# Shaping a minibinder against a DUF4926 protein

The starting design is a helical minibinder of 94 residues that lies across the strands and neighbouring loops of its target, a DUF4926 domain-containing protein from Cyanophyceae.

Target sequence: MNETIKLLDVVALTEDLPEVNLYRGQVGTIVEILAGGKAFEVEFCDPSGRTYESLGLQPEQFIVLYFAPVSRAYSSFQVNEPR

Starting design: DLEAIRRVLEELRRFYAENRLPLRIVRRLRKGEEADPKLSREEVKRLLEELYRKMAEIIRNNAEVLGRYGSKVPAFRVFLNTFKAAGEILKRLN

Predicted starting complex, target first:
């Protein structure tokens, strides 16, 4: 299949899916390849990192975002350690 | 650095490819769905225990990268949330 879509790729919805409370521009992560590469399970997390939805999507329903592994706004780490 | 993040990401990709069934079970149970219609409770527990052990090992081996970037890299965030969910599910199955 096309090697541009793979596990753990970050994607953004290109359409609204109001029936599952997802909207264009929301960001998810590919967690399973389905239907021999014709569909993909995408997991959506809220800003706190809690998963609130996952579902199978067609490639036409999202775009793959450029991998940007590090954000300079990482201040949440100081909350995760007791010191 | 970027190279360290890339290496962990590749290790996670292999992990997700190799553990489709137990990972799907975690996602389904999180949503309040049945784990798998063909598996007994005991079989589900065994699969999730194995998954949990594998995830814990990945976390131990990559603790610095996952600790520093776990909330910034989406795939790391998803992985760590799945680890927490698997642990919570296992407590309920015991």
């Amino acid at each position: 299949m096309n090697e541009t879509i793979k596990l753990l790729d970050v994607v953004a919805l290109t359409e609204d899916l109001p029936e599952v409370n997802l909207y264009r521009g929301q960001v998810g992560t590919i967690v399973e390849i389905l239907a021999g590469g014709k569909a993909f399970e995408v997991e959506f997390c809220d800003p706190s990192g809690r998963t609130y939805e996952s579902l199978g999507l067609q490639p036409e329903q999202f775009i793959v975002l450029y991998f940007a592994p590090v954000s300079r706004a990482y201040s949440s780490f100081q909350v995760n350690e007791p010191r | 650095d970027l190279e360290a993040i890339r290496r962990v990401l590749e290790e996670l990709r292999r992990f997700y490819a190799e553990n489709r069934l137990p990972l799907r079970i975690v996602r389904r149970l999180r949503k309040g769905e049945e784990a798998d219609p063909k598996l007994s409770r005991e079989e589900v527990k065994r699969l999730l225990e194995e998954l949990y052990r594998k995830m814990a090992e990945i976390i131990r081996n990559n603790a610095e990268v996952l600790g520093r970037y776990g909330s910034k890299v989406p795939a790391f965030r998803v992985f760590l949330n799945t680890f927490k969910a698997a642990g919570e599910i296992l407590k309920r199955l015991n």

Below, target residues are always labelled as such, and all others belong to the binder. Helix 1 sets L9 and Y16 against target L8, while R13 forms a salt bridge with target D9. Helix 2 faces an acidic surface, where R20, R24 and R27 pair with target E32, and R30 with target E43. Helix 5 runs from target L8 and V10 to the loop around target G49.

All structures and outcomes here come from a structural model, so they are plausible predictions that no experiment has checked. Each trial is made from, and compared with, the best design so far, called the template.

## The hydrophobic patch around target L8

Trial 1 introduces V73F/A75P, and predicted binding is much stronger. V73 lies against target P69, whereas F73 meets target F67. P75 keeps the alanine's contact with target L8 and adds target V10 and T29. Proline suits the first turn of a helix, and both new rings plausibly cover nonpolar surface better, although their contributions cannot be separated. This variant becomes the template.

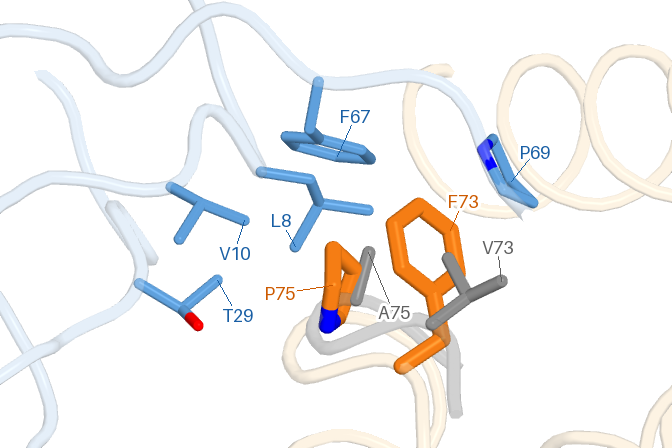
V73F/A75P near target L8, V10, T29, F67 and P69, with old side chains in gray, new ones in orange and target residues in blue. These views use one predicted model apiece and draw its polar contacts as dashes; only those that persist from model to model count as bonds in the text.

Trial 2, Y16F/A56E, gives stronger predicted binding. F16 rests on target L8 and V31 just as the tyrosine does, so these contacts need no hydroxyl. Position 56, in helix 3, has no lasting target contact in either form. The contacts do not explain the gain, but both substitutions are carried forward.

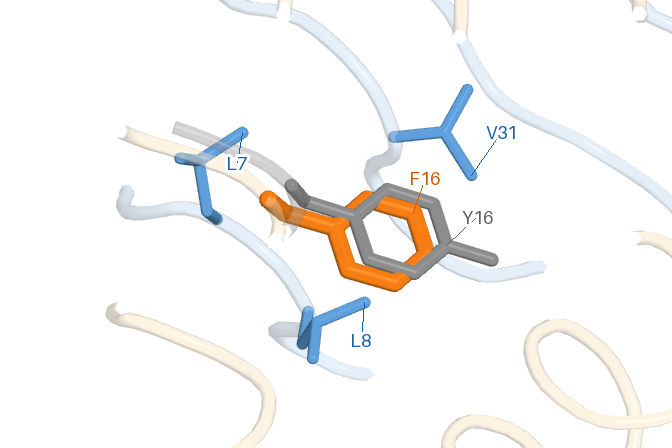
Y16F beside target L7, L8 and V31.

## The loop at target G49 and the flanking salt bridges

With I5R/R77H in trial 3, predicted binding is weaker. Position 5 trades a glancing contact with target V70 for one with target F67, and H77 lies against target C45 and G49 as the arginine does. Such similar contacts leave the cause unclear. The template is kept.

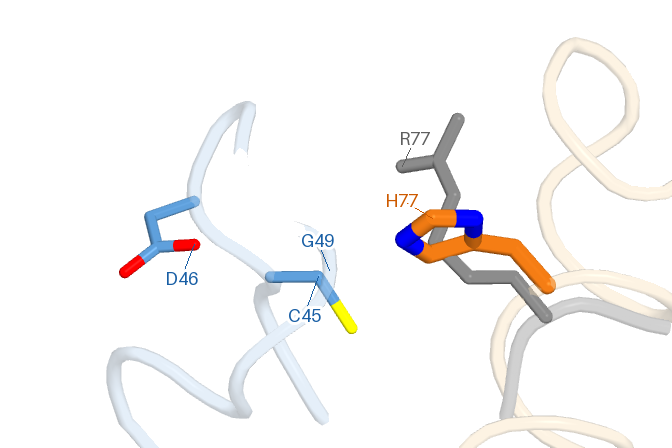
R77H with target C45, D46 and G49.

Trial 4 combines L2Y/R30V/Y69K/R77N, and predicted binding is much weaker. Y2 reaches target P69 and V70, where the template's L2 has no steady hold, but K69 gives up the tyrosine's contact with target V70. V30 loses the salt bridge to target E43, and N77 leaves target C45 while gaining a hydrogen bond to the backbone of target G49. The lost charge pairing and packing probably outweigh the additions.

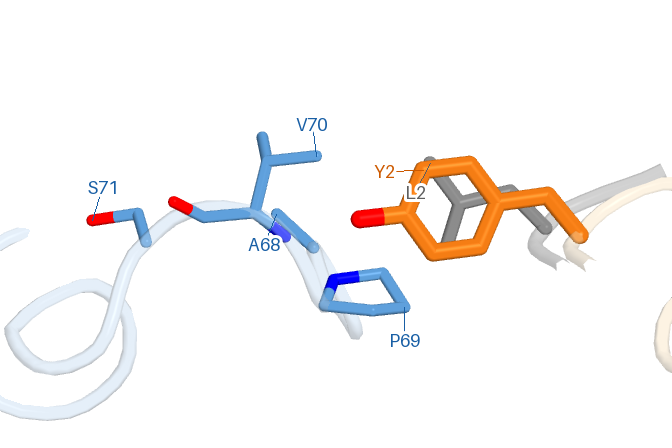
L2Y alongside target A68, P69, V70 and S71.

In trial 5, D1E/R13Y/R30K/K31H makes predicted binding much weaker. The variant cannot be placed reliably on the target, so only the old contacts offer clues. In the template, R13 pairs with target D9 and hydrogen-bonds to the backbone of target L7, while R30 and K31 pair with target E43 and E41, respectively. Tyrosine and a mostly neutral histidine would remove positive charge facing this acidic surface.

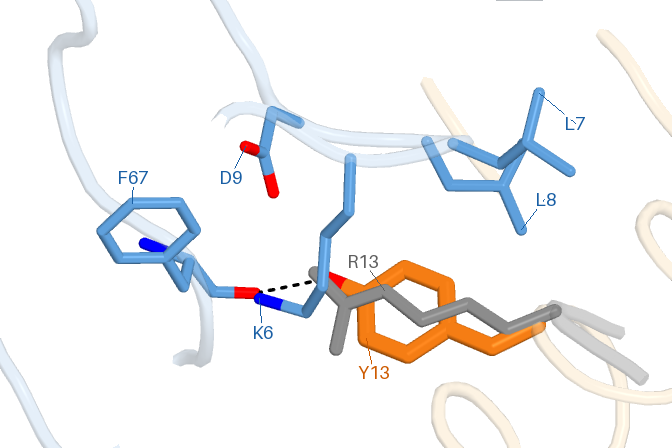
R13Y near target K6, L7, L8 and D9.

Trial 6 tests A4E/R77P, with much weaker predicted binding as the result. Position 4 stays clear of the target. P77 still touches target G49 but loses target C45, and R27 gains a contact with target E41. Proline lacks a backbone amide hydrogen, so placing one further into helix 5 than P75 may also disturb the helix.

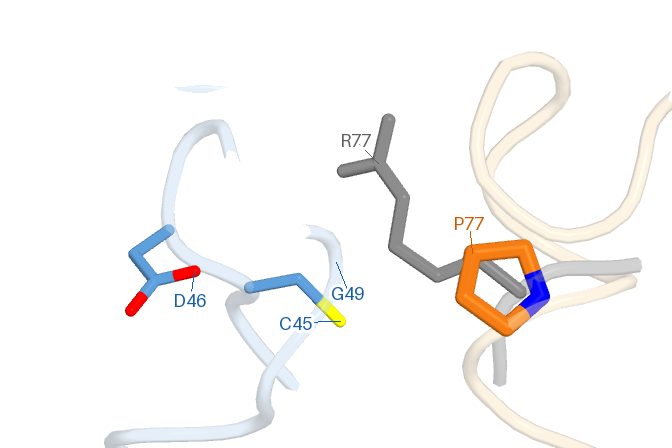
R77P next to target C45, D46 and G49.

For F16W/R77V, trial 7, predicted binding is much weaker. W16 retains target L8 and V31, adds target L7 and hydrogen-bonds to the backbone of target V31. V77 preserves the contacts with target C45 and G49. Nothing here accounts for the loss, though tryptophan's bulk or valine's low preference for helices might. Extra contacts do not guarantee a better design.

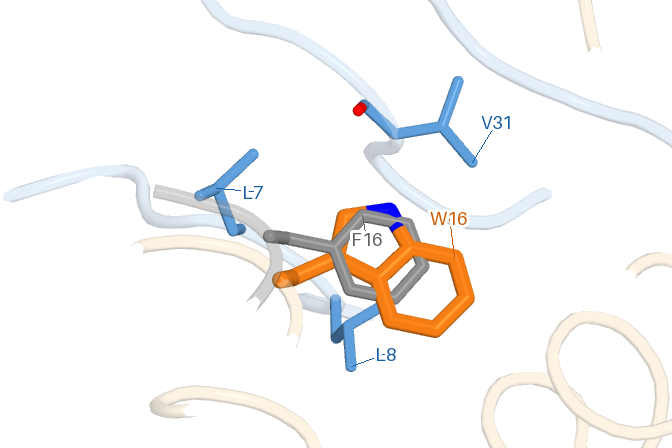
F16W with target L7, L8 and V31.

## The polar contacts at target D9, E43 and G49

Trial 8 makes R13Q/R30Y, and binding is predicted to be much weaker. Q13 keeps the hydrogen bond to the backbone of target L7 and the contact with target L8, but has no charge to offer target D9. Y30 leans on target Y52 in place of the salt bridge to target E43. Elsewhere, N81 loses its hydrogen bond to target G49. Neutral contacts appear to be poor replacements for these charge pairs.

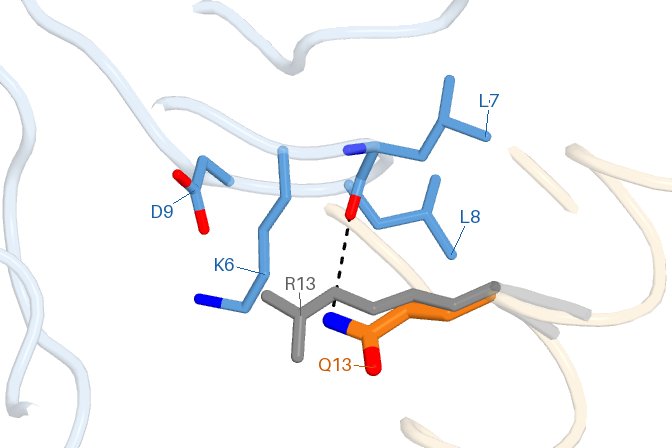
R13Q among target K6, L7, L8 and D9.

I5Y/R30L/P75N/N81S, in trial 9, leaves predicted binding much weaker, with no dependable bound arrangement. Leucine cannot reproduce the salt bridge from R30 to target E43, and asparagine puts a polar group where P75 covers target L8, V10 and T29. Serine may be too short to reach the backbone of target G49 as N81 does. Any of these could contribute.

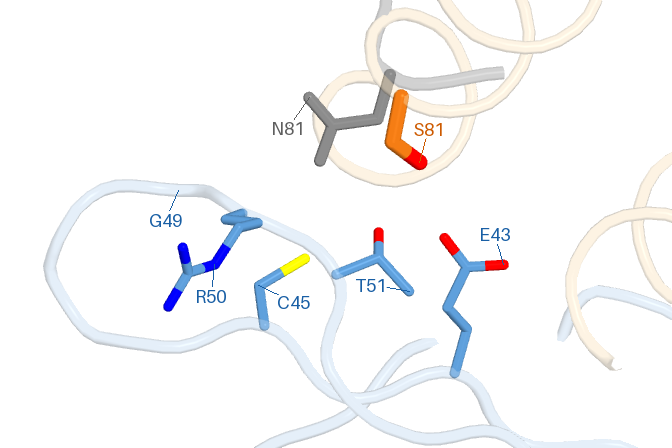
N81S overlaid on the template's pose, with target E43, C45, G49, R50 and T51.

Trial 10 brings in L2D/L12W/R13Y/N81Y. Predicted binding is much weaker, and the binder's position is uncertain. L12 only grazes target L8, so tryptophan there adds bulk at the margin of the interface. Its neighbour Y13 cannot form the salt bridge to target D9, and Y81 replaces a hydrogen-bond partner of target G49.

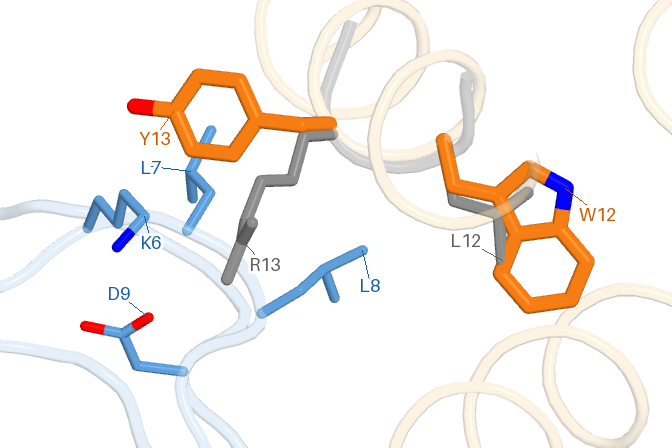
L12W/R13Y superimposed on the template's pose, near target K6, L7, L8 and D9.

In trial 11, R13Y/R24L/F73W/N81D likewise yields much weaker predicted binding and no trustworthy placement. The arginines that pair with target D9 and E32 are gone, and aspartate cannot donate a side-chain hydrogen bond to target G49. A more negative binder face probably suits this acidic site poorly. R13Y recurs in these uncertain complexes, though always with other substitutions.

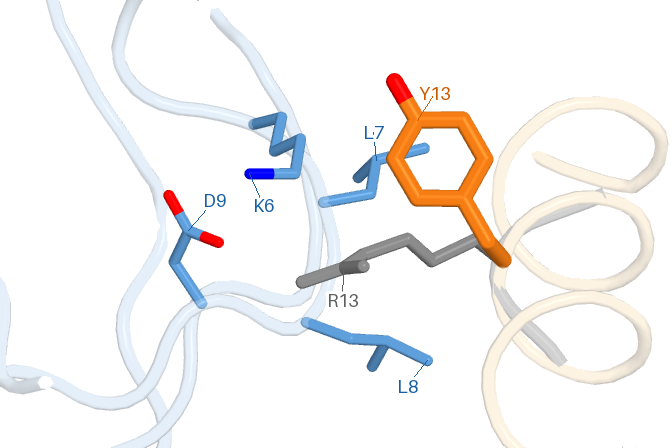
R13Y laid onto the template's pose, beside target K6, L7, L8 and D9.

Trial 12, D1N/R30K, leaves predicted binding essentially unchanged. Position 1 remains out of contact, and K30 keeps the salt bridge to target E43 while giving up the arginine's contact with target T51. Set beside the valine, tyrosine and leucine variants, this suggests that positive charge is what matters at position 30. It also makes R30K an unlikely sole cause of the loss in trial 5. The template retains D1 and R30.

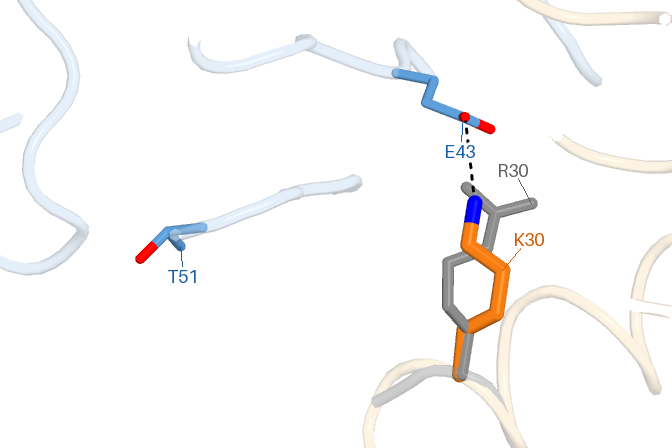
R30K with target E43 and T51.

## The rim near target P69 and the strand at target E32

With L2S/A17E/R20P/F73Q in trial 13, predicted binding is much weaker. S2 brushes target P69 and S71, and position 17 only skims target L7 before and after. P20 loses the arginine's contact with target E32 and its hydrogen bond to the backbone of target I33. F73, which in this template lightly touches target V10, becomes a glutamine with no steady partner. The loss at position 20 is the most visible, but it is not isolated.

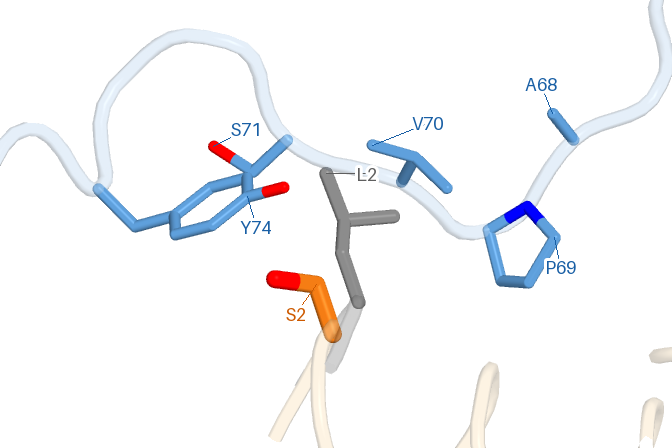
L2S near target A68, P69, V70, S71 and Y74.

Trial 14 applies L2H/R20W/P75N/V78Y, and predicted binding becomes much weaker. W20 hardly reaches target E32 and lacks the bond to target I33. N75 gains a hydrogen bond to the backbone of target L8 but loses target T29, while Y78 exchanges target T29 for target V31. The whole binder shifts, and F16 loses its own contact with target V31. One reading is that tyrosine is too large for the space V78 fills.

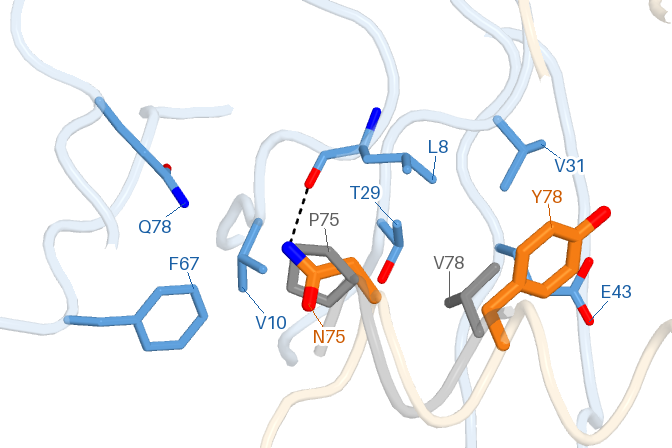
P75N/V78Y among target L8, V10, T29, V31 and E43.

A17E/F73N, tested in trial 15, produces much weaker predicted binding. E17 grazes target L7 as alanine does, and N73 loses the light touch on target V10. These small changes hardly explain so large an effect. Position 73 may need a nonpolar side chain, or glutamate may be unwelcome at 17; trial 13 shares both features and cannot distinguish them.

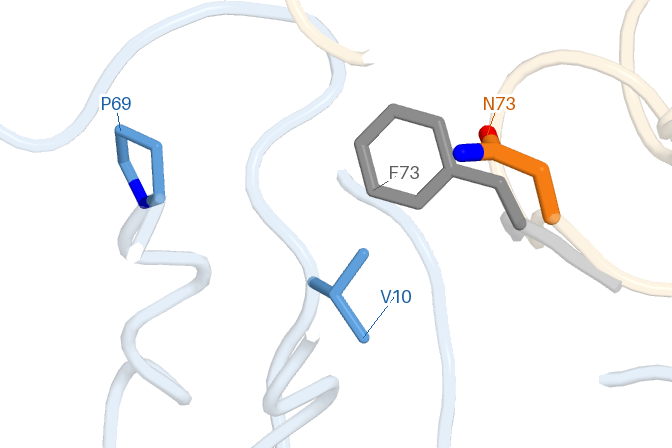
F73N beside target V10 and P69.

Trial 16 substitutes L9H/R24L/R27Q/K31R. Predicted binding is much weaker, and the model finds no reliable way to seat the binder. Histidine puts a polar ring where L9 meets target L8, and neither L24 nor Q27 can form a salt bridge with target E32. Both changes could plausibly do harm, even though R31 conserves the charge that faces target E41.

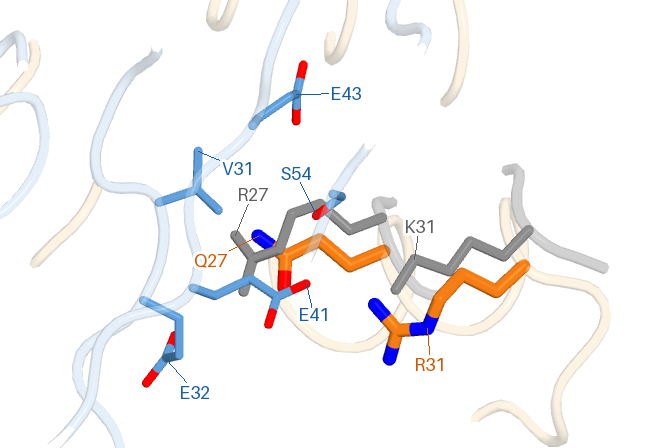
R27Q/K31R mapped onto the template's pose, with target V31, E32, E41, E43 and S54.

## The loop following target C45

Trial 17 introduces L2M/A63P/R77Y/N81Q, and predicted binding is stronger. Where R77 touches target C45 and G49, Y77 lies along target C45, D46 and P47. The longer amide of Q81 moves its hydrogen bond from the backbone of target G49 to that of target P47. M2 gains a contact with target A68, P63 stays off the interface, and R30 and K31 both pick up target Y52. A broad aromatic face may fit this loop better than arginine or the smaller residues tried at 77, but the gain belongs to the substitutions as a group. All are retained.

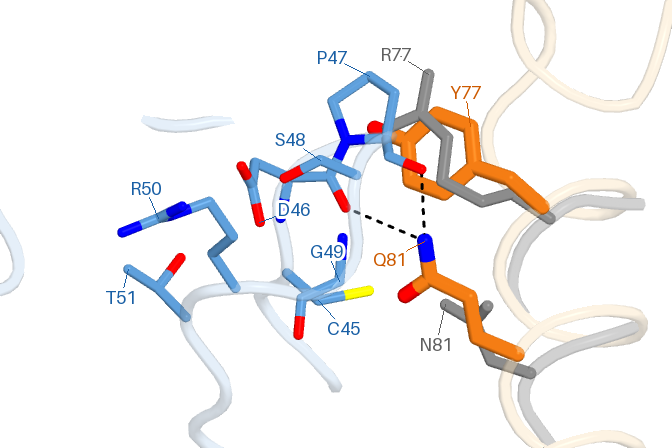
R77Y/N81Q along target C45, D46, P47, S48 and G49.

## The complete interface

The design from trial 17 is the best overall. It carries L2M/Y16F/A56E/A63P/V73F/A75P/R77Y/N81Q, and its predicted binding is much stronger than that of the starting design, with a confidently modelled interface.

Final design: DMEAIRRVLEELRRFFAENRLPLRIVRRLRKGEEADPKLSREEVKRLLEELYRKMEEIIRNNPEVLGRYGSKFPPFYVFLQTFKAAGEILKRLN

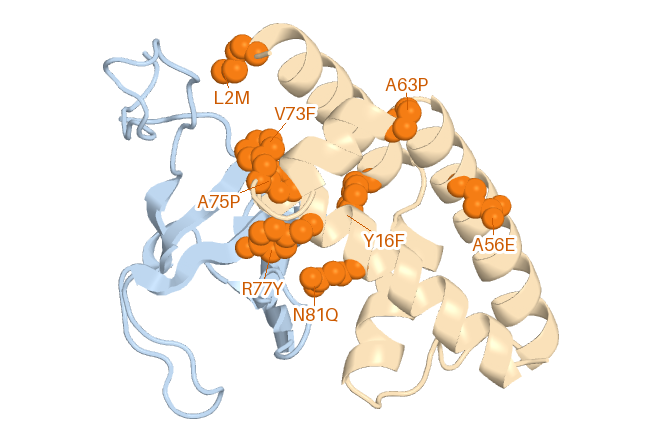
The whole final complex, with the target in pale blue, the binder in pale orange and side chains that differ from the start as orange spheres.

The predictions favor a nonpolar centre bordered by positive charge. L9, F16, P74 and P75 cover target L8, V10 and V31, with F73 against target F67 and a compact V78 against target T29. Around them, R13 pairs with target D9, and R20, R24 and R27 with target E32. Position 30 appears to accept either arginine or lysine opposite target E43. At the loop around target P47, the favored combination is a tyrosine at 77 and a glutamine at 81 that bonds to the target backbone.

Most of these preferences are inferred from grouped substitutions. With that caution, the predictions argue against removing the basic side chains, putting polar residues at 9, 73 or 75, placing proline at 20 or 77, or crowding positions 16 and 78 with larger rings.